The target is a pyridoxamine 5'-phosphate oxidase N-terminal domain-containing protein from Bacillaceae: MANRVETYLIPALFEALQEDRLVTIATIDGESGNPAIHAISWIRALDEKLLRIAVHSRSRMVENLKHNPAVAIHLLANESAYSISGIGRILTERAADVSVQTAIIEIHVTEIRDVMFYGSKITSEPKHEKTYDEQAAKNLDRQVLEALRKGG

The starting binder is a nanobody, numbered sequentially rather than by an antibody scheme: QVQLVESGGGSVQAGGSLRLSCAASGSISSSDSMGWYRQAPGKQRELVAAILFGDIILYADFVKGRFTISRDNAKNTVYLQMNSLKPEDTAVYYCKATLLKRGGRPKKYDYWGQGTQVTVSS

Folding the sequences together gives this model.
């Protein structure tokens, strides 16, 4: 079976990224050259080639992107596993209207690859939940979503 | 177990001020969430303010700088300073704590106070 490679978010992935979703993202450490792995959930697809994510301002991801803008996102969706490759740009290291110190990163998608073993499929996606006050979490998520939409 | 006891409620004229206190008894960490909710007659209980992760403060949009939440970790007490009160602030105010216990699988526990009445007359 041939690997599927696209240069844009196929509809299923675009729809999957219309709400917060747990993803893994890889960056390259500027000193060691080693990959660094982060888990995030504040992510949105703005169009088929454009993503934005929010991370804590002190995340190592911020420093890594200053030296090497290459990123890869691992997404479990559409009953499969995808590698979303892109070029990251820091829009701001501190969004003005978010109660947590938050960096906003824009990712231009360059390649999407279905990386699931062809003899397997995903039958259940991981779920995550907030571990603090539910209404406070909804309010923080709303602040972050607005920051993602406006780029800061 | 955590028990929460509110105090400081009462009646005040519009434009006035009140300070609510909530003392927590039992095991509570400085990183646990504490905050205030309110419920007016016929309405859903709504968040007013919370302190998260020990130092992150969130306010509901209707607060608009009129209320200030603070916490004294040594006393396990959270406060709500309410200034420029309006008749629409009339409600029962509840203290809430959300604890995360990590023994084995993480589990979230919510604790509520019994509430204190705040009445703002025009």
């Amino acid at each position: 079976m041939a690997n599927r490679v696209e240069t844009y978010l196929i509809p299923a992935l675009f729809e999957a990224l219309q709400e917060d979703r747990l993803v893994t993202i890889a960056t390259i450490d500027g000193e060691s050259g080693n990959p660094a792995i982060h888990a995030i959930s504040w992510i949105r697809a703005l169009d088929e080639k454009l993503l934005r994510i929010a991370v804590h301002s002190r995340s190592r991801m911020v420093e890594n992107l200053k030296h090497n803008p290459a990123v890869a996102i691992h997404l479990l969706a559409n009953e499969s596993a995808y590698s979303i490759s892109g070029i990251g740009r820091i829009l701001t290291e501190r969004a003005a209207d978010v109660s947590v110190q938050t960096a906003i990163i824009e990712i231009h998608v360059t390649e999407i690859r279905d990386v699931m073993f062809y003899g397997s499929k995903i039958t259940s996606e991981p779920k995550h939940e907030k571990t603090y006050d539910e209404q406070a979490a909804k309010n923080l998520d709303r602040q972050v979503l607005e920051a993602l939409r406006k780029g800061g | 177990q955590v028990q929460l006891v509110e105090s400081g409620g009462g009646s005040v004229q519009a434009g006035g001020s009140l300070r609510l206190s909530c003392a927590a008894s039992g095991s509570i960490s400085s990183s646990d969430s504490m905050g205030w909710y309110r419920q007016a007659p016929g309405k859903q209980r709504e968040l007013v303010a919370a302190i998260l992760f020990g130092d992150i403060i969130l306010y509901a949009d209707f607060v608009k700088g009129r209320f200030t939440i603070s916490r004294d970790n040594a006393k396990n007490t959270v406060y709500l300073q309410m200034n420029s009160l309006k008749p629409e602030d009339t409600a029962v105010y509840y203290c809430k704590a959300t604890l995360l216990k990590r023994g084995g699988r993480p589990k979230k526990y919510d604790y509520w106070g019994q509430g204190t009445q705040v009445t703002v007359s025009s």

The site spans a target loop at S99 and V100, a second loop from K130 to D133, and the helix that follows, from Q135 to Q143. The binder's CDR3 meets the second loop, CDR2 reaches all three elements, and framework residues Y37 and L47 sit at the start of the helix. Nothing here has been made or measured, so all structures and outcomes are predictions. Each trial mutates the best binder so far, called the working design. Mutated residues are always the binder's, and the residues they contact are the target's.

Trial 1 is M34I/L58I/T98V. M34 has no steady contact, L58 lies against A136, N139 and L140, and T98 rests on Y132 and D133. Computed binding goes up, making this the working design. I58 and V98 keep the same partners, while binder S33 gains a hydrogen bond to the D133 backbone and binder K96 stops packing against D133. Swapping a hydroxyl for a methyl beside Y132 may help, but no mutation is isolated.

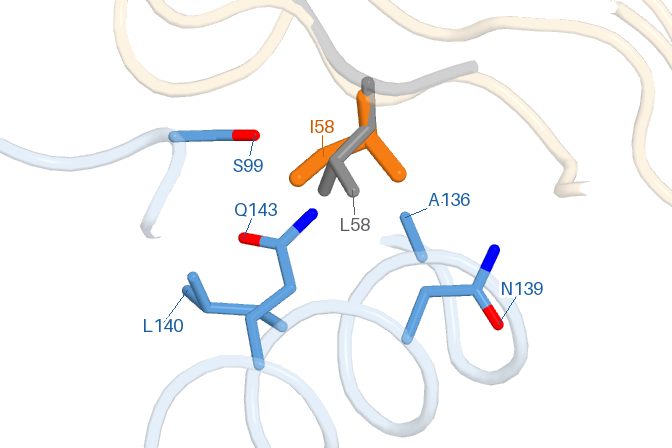
L58I beside target A136, N139 and L140, with the old side chain gray, the new one orange and target residues blue. Dashes in these pictures mark polar contacts in a single prediction; the description keeps to bonds found in a majority of the models.

Trial 2 is I56R/I57W/I58L/L100N. I56 touches S99 and V100, the I57 backbone hydrogen-bonds to S99, I58 covers the helix, and L100 touches T131. The variant scores far below the working design. R56 shifts to target H56, W57 loses the hydrogen bond, L58 trades N139 for S99, and N100 bonds to the T131 backbone. A disturbed hold on the S99 loop is a plausible cause.

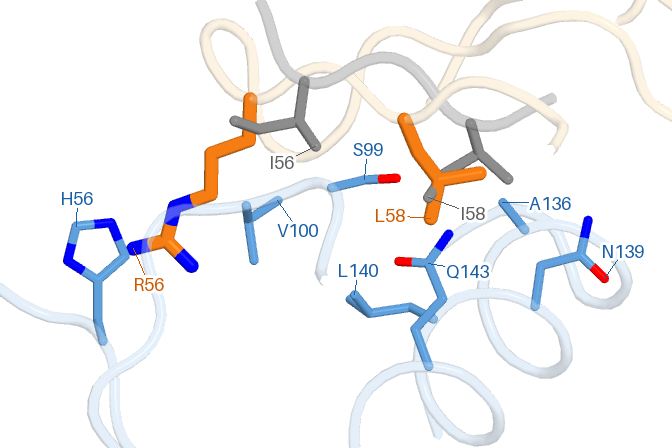
I58L and I56R near target H56, S99, V100, A136 and L140.

Trial 3, L52Y/F53Y/I58V/V98S, changes three residues that pack against Y132, plus I58 on the helix. Computed binding drops sharply. No reliable pose emerges, though adding three hydroxyls to a largely nonpolar patch could be responsible.

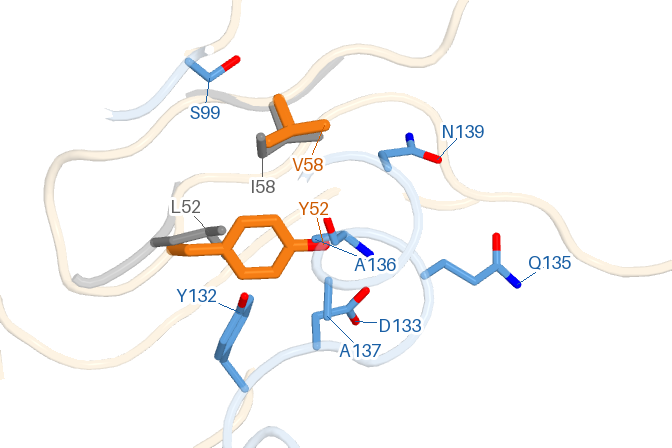
I58V and L52Y laid onto the earlier pose, near target Y132, A136 and N139.

In trial 4, S33R/F53I/K108R, the old S33 bonds to the D133 backbone, F53 touches Y132, and K108 lies along T131 and bonds to the Y132 backbone. This scores far below the working design and cannot be placed with confidence. The arginines may crowd the loop, or the lost aromatic ring may matter.

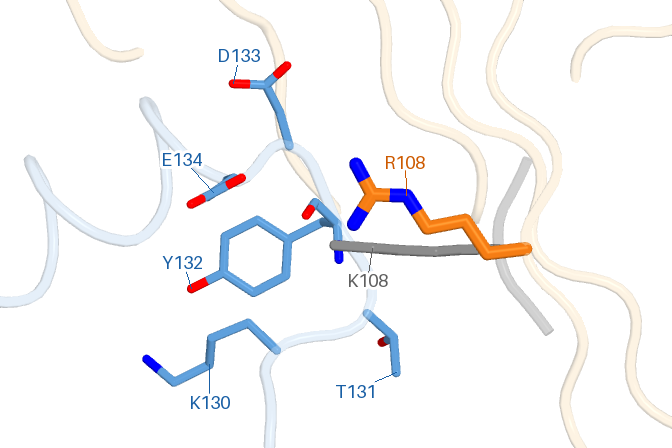
K108R laid onto the earlier pose beside target K130 to E134.

Trial 5 makes the single mutation I56V, at a residue that packs against S99 and V100. It scores above the working design and replaces it. Valine keeps both partners with one carbon fewer, so it perhaps fits this loop more comfortably.

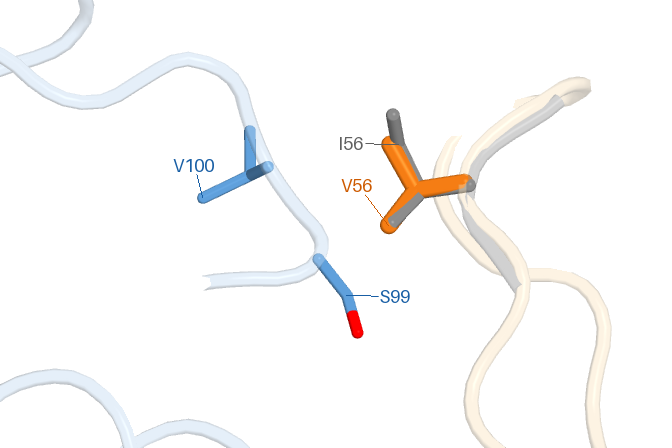
I56V beside target S99 and V100.

Trial 6, L99I, alters a CDR3 residue with no steady target contact. Computed binding is essentially unchanged, and leucine stays. Isoleucine makes no lasting contact either, which probably explains the indifference.

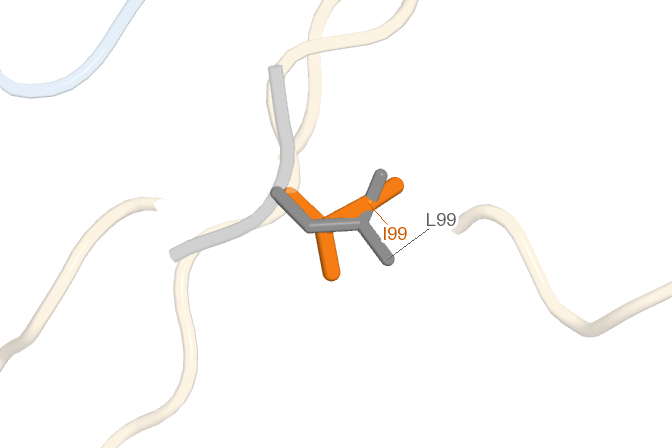
L99I, with no target residue close enough to draw.

Trial 7 is S31H/I57L/V98N/K108T. S31 grazes T131, I57 bonds to S99, V98 rests on Y132 and D133, and K108 touches T131 while bonding to the K130 and Y132 backbones. The variant scores level with the working design and is not kept. H31 has no steady contact, L57 and N98 retain their partners, and T108 keeps only the T131 packing. The lysine's hydrogen bonds seem dispensable, unless another mutation offsets their loss.

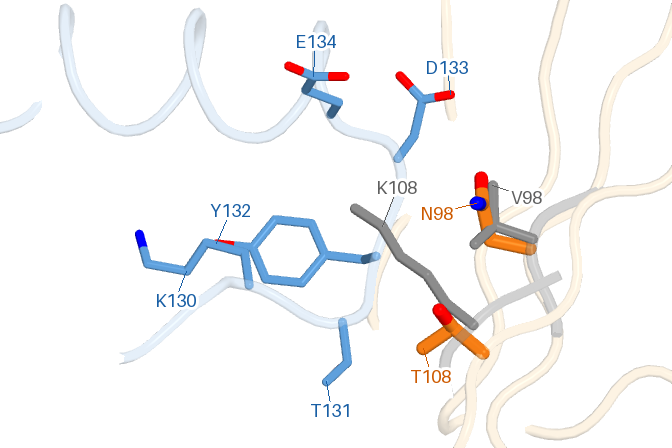
V98N and K108T beside target K130 to E134.

Trial 8, S33N/L52F/V56S, replaces the serine bonded to D133, the leucine against Y132 and A136, and the valine on the S99 loop. Computed binding goes down steeply. N33 exchanges its hydrogen bond for packing on Y132, F52 reaches V100, Y132 and L140 but leaves A136, and S56 only brushes its loop. The new packing apparently cannot make up for what is lost.

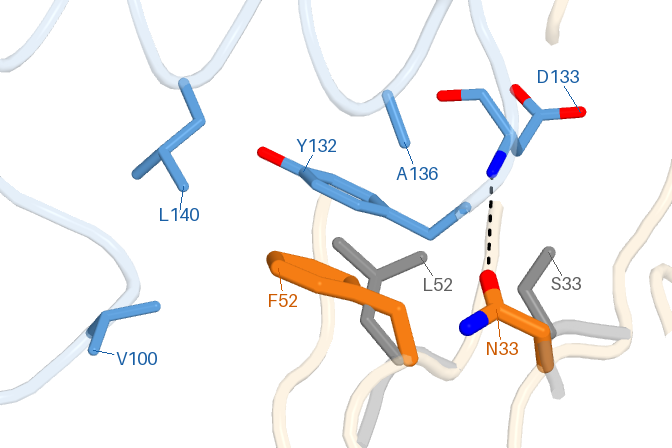
L52F and S33N among target V100, Y132, D133, A136 and L140.

Trial 9 is S31Q/F53M/I57G, where S31 grazes T131, F53 touches Y132 and I57 bonds to S99. The result scores far below the working design. Q31 and M53 hold no steady contact, and G57 hardly reaches S99. Binder L47 also loses a backbone hydrogen bond to Q135, and binder L52 leaves A136. Removing the ring and adding a flexible glycine may loosen CDR2 as a whole.

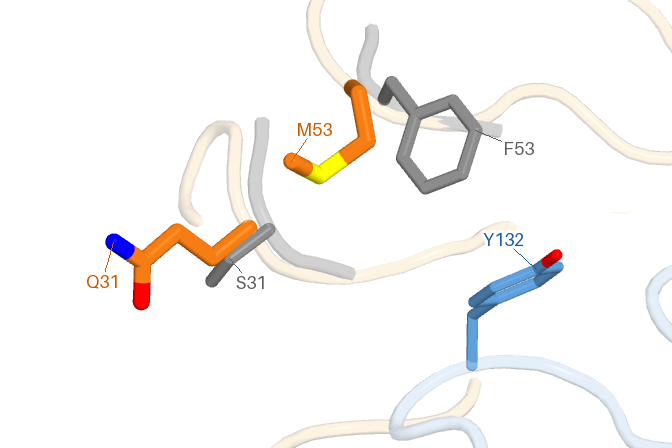
F53M and S31Q with target Y132.

In trial 10, F53L/Y59L/V98F, the old F53 and V98 both touch Y132, V98 also meets D133, and the Y59 backbone bonds to N139. Computed binding falls a long way, with no dependable pose. Phenylalanine may be too large for position 98, although the loss of F53 is also a suspect.

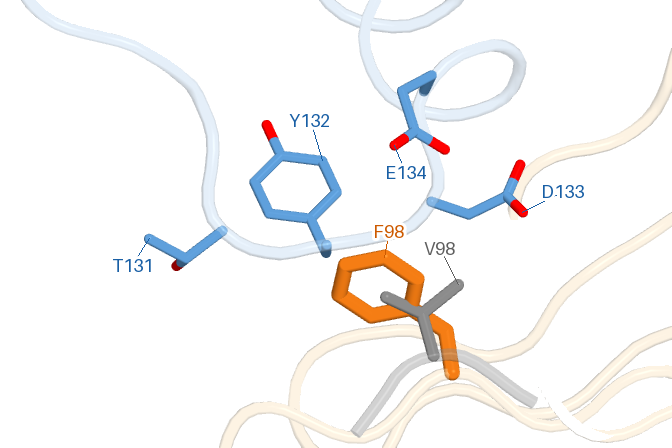
V98F beside target T131 to E134.

Trial 11, Y59H, changes only the residue whose backbone bonds to N139. It scores about the same as the working design, so tyrosine stays. H59 just brushes N139, suggesting that this bond contributes little.

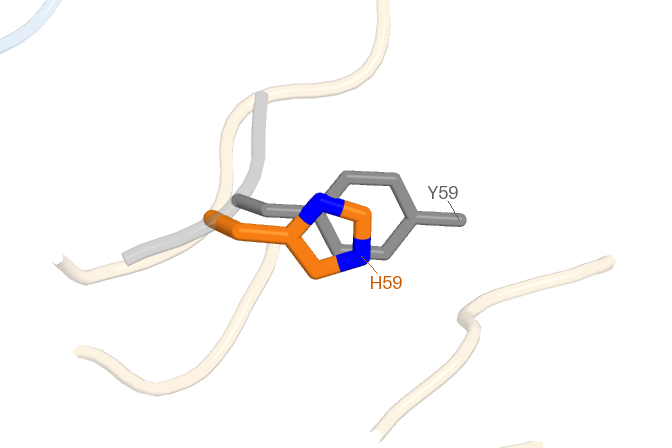
Y59H, with no target residue near enough to show.

Trial 12, S33G/I57L/Y59W, changes the hydrogen-bond partners of D133, S99 and N139, respectively. Computed binding goes far down. L57 and W59 keep their backbone bonds, but G33 loses contact, and binder D110 now lies near the like-charged target E134. The missing serine bond and that repulsion are both plausible causes.

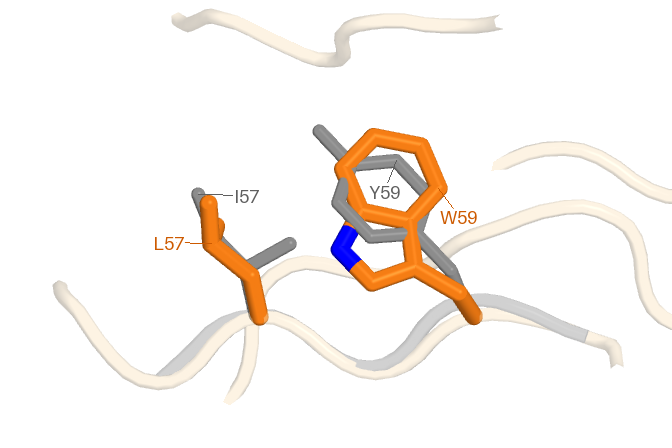
I57L and Y59W, with no target residue in drawing range.

Trial 13 is S33N/F53L/K96R/L100N. S33 hydrogen-bonds to D133, K96 forms a salt bridge with it, F53 touches Y132, and L100 touches T131. The variant scores far below the working design. There is no trustworthy pose to inspect, but altering so many partners of one loop probably spoils the fit.

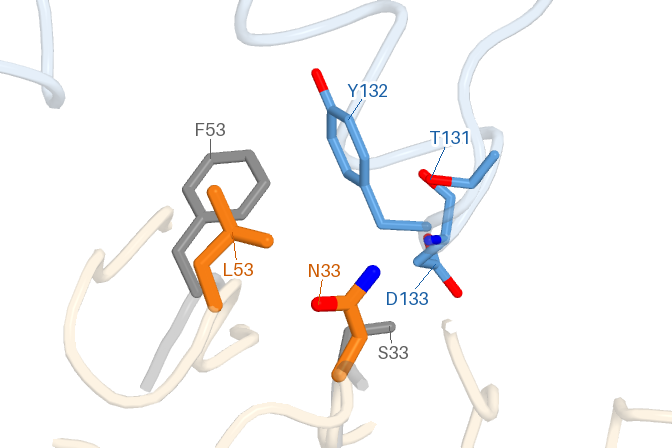
F53L and S33N laid onto the earlier pose beside target T131, Y132 and D133.

Trial 14, S31T/S33E/L100S, changes two neighbors of T131 and the serine bonded to D133. Computed binding drops heavily, and the pose is uncertain. Glutamate could be repelled by D133, while serine at 100 offers T131 less surface.

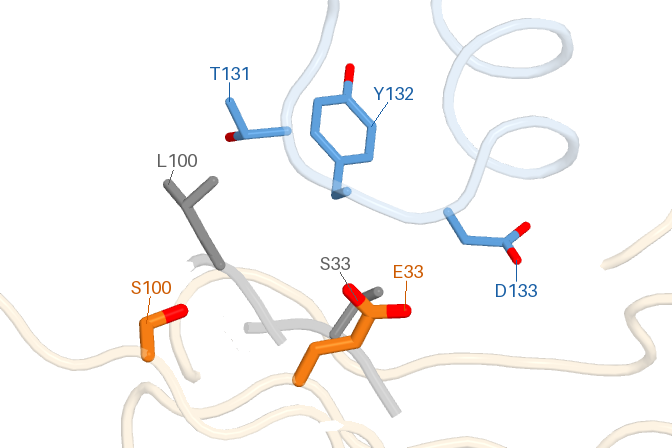
S33E and L100S near target T131, Y132 and D133.

Trial 15 is K108Y, replacing the lysine that lies along T131 and bonds to the backbone on either side. This one mutation scores far below the working design and leaves no reliable pose. Since threonine is tolerated in trial 7, the rigid bulk of the ring is a likelier problem than the lost charge.

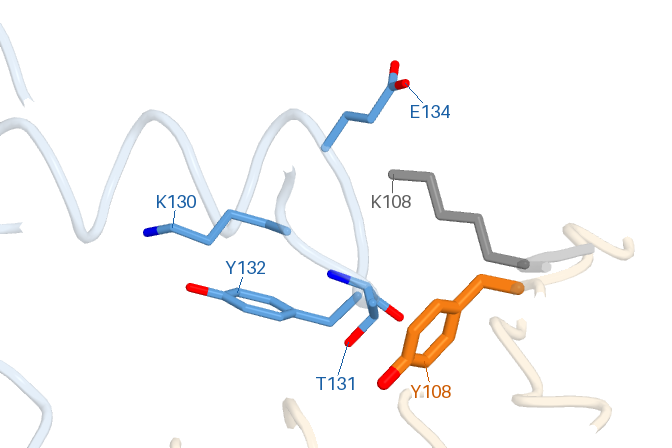
K108Y laid onto the earlier pose near target K130, T131, Y132 and E134.

Trial 16 is I57N/L99I/L100V/P106I. I57 bonds to S99 and L100 touches T131, while L99 and P106 have no steady contact. Computed binding rises, and all four mutations join the working design. N57 keeps the backbone bond, binder V100 stays against T131, I99 remains out of contact, and I106 grazes T131. These small differences do not explain the gain.

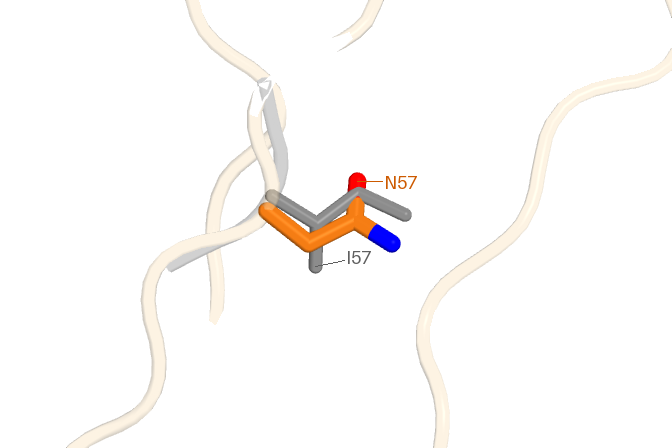
I57N, with no target residue close enough to draw.

Trial 17 is N57K/I58G/Y59V/V98Q. N57 bonds to S99, I58 covers the helix, Y59 now only brushes N139, and V98 rests on Y132 and D133. The variant scores far below the working design. K57 scarcely meets S99, G58 and V59 lose contact, and Q98 packs against Y132 while bonding to the T131 and Y132 backbones. Lost CDR2 contacts probably outweigh the new hydrogen bonds.

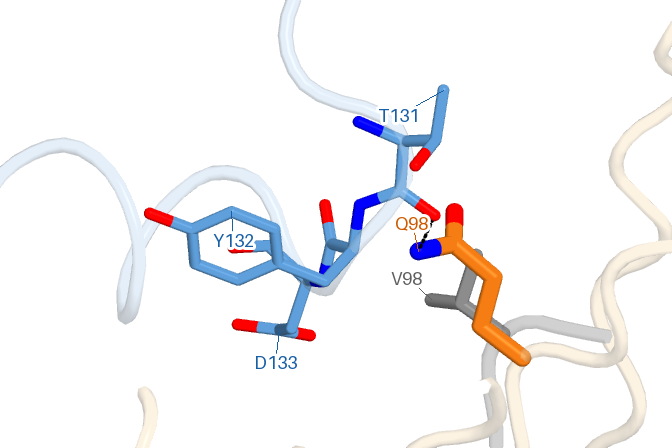
V98Q beside target T131, Y132 and D133.

The best design comes from trial 16, carries M34I/I56V/I57N/L58I/T98V/L99I/L100V/P106I, and scores far above the start, with a confidently predicted interface: QVQLVESGGGSVQAGGSLRLSCAASGSISSSDSIGWYRQAPGKQRELVAAILFGDVNIYADFVKGRFTISRDNAKNTVYLQMNSLKPEDTAVYYCKAVIVKRGGRIKKYDYWGQGTQVTVSS

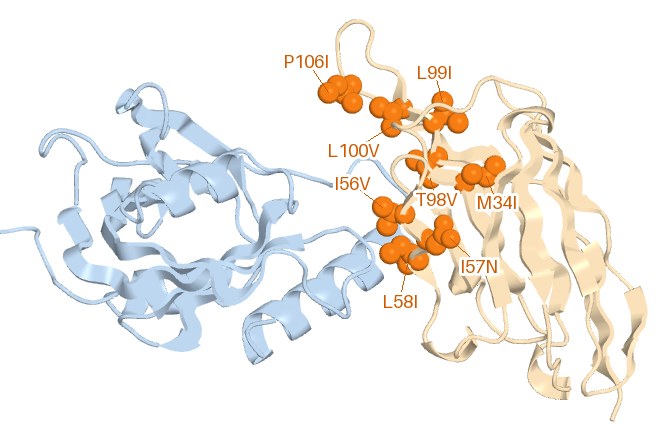
The final complex, with the target pale blue, the binder pale orange and side chains that differ from the start as orange spheres.

The predictions favor a binder that surrounds target D133 with polar partners and target Y132 with mostly nonpolar ones. Binder S33, Y37 and K96 supply the hydrogen bonds and salt bridge to D133, while L52, F53 and V98 pack against Y132. Every variant that replaces S33, L52 or F53 scores far lower, so these are best retained, although none is mutated alone. Along the target helix, the favored design uses aliphatic L47 and I58, plus a salt bridge from binder D61 to target R142.

Elsewhere, the predictions favor compact side chains. Valine at binder position 56, against the S99 loop, is the only isolated gain. Valine also suits binder positions 98 and 100, with asparagine apparently tolerated at 98. Position 57 bonds through its backbone and accepts isoleucine, leucine or asparagine. The clearest thing to avoid is tyrosine at 108. With less certainty, because the mutations come in groups, the predictions also disfavor glycine at 57 or 58, large residues at 98, and polar replacements at 56 or 100.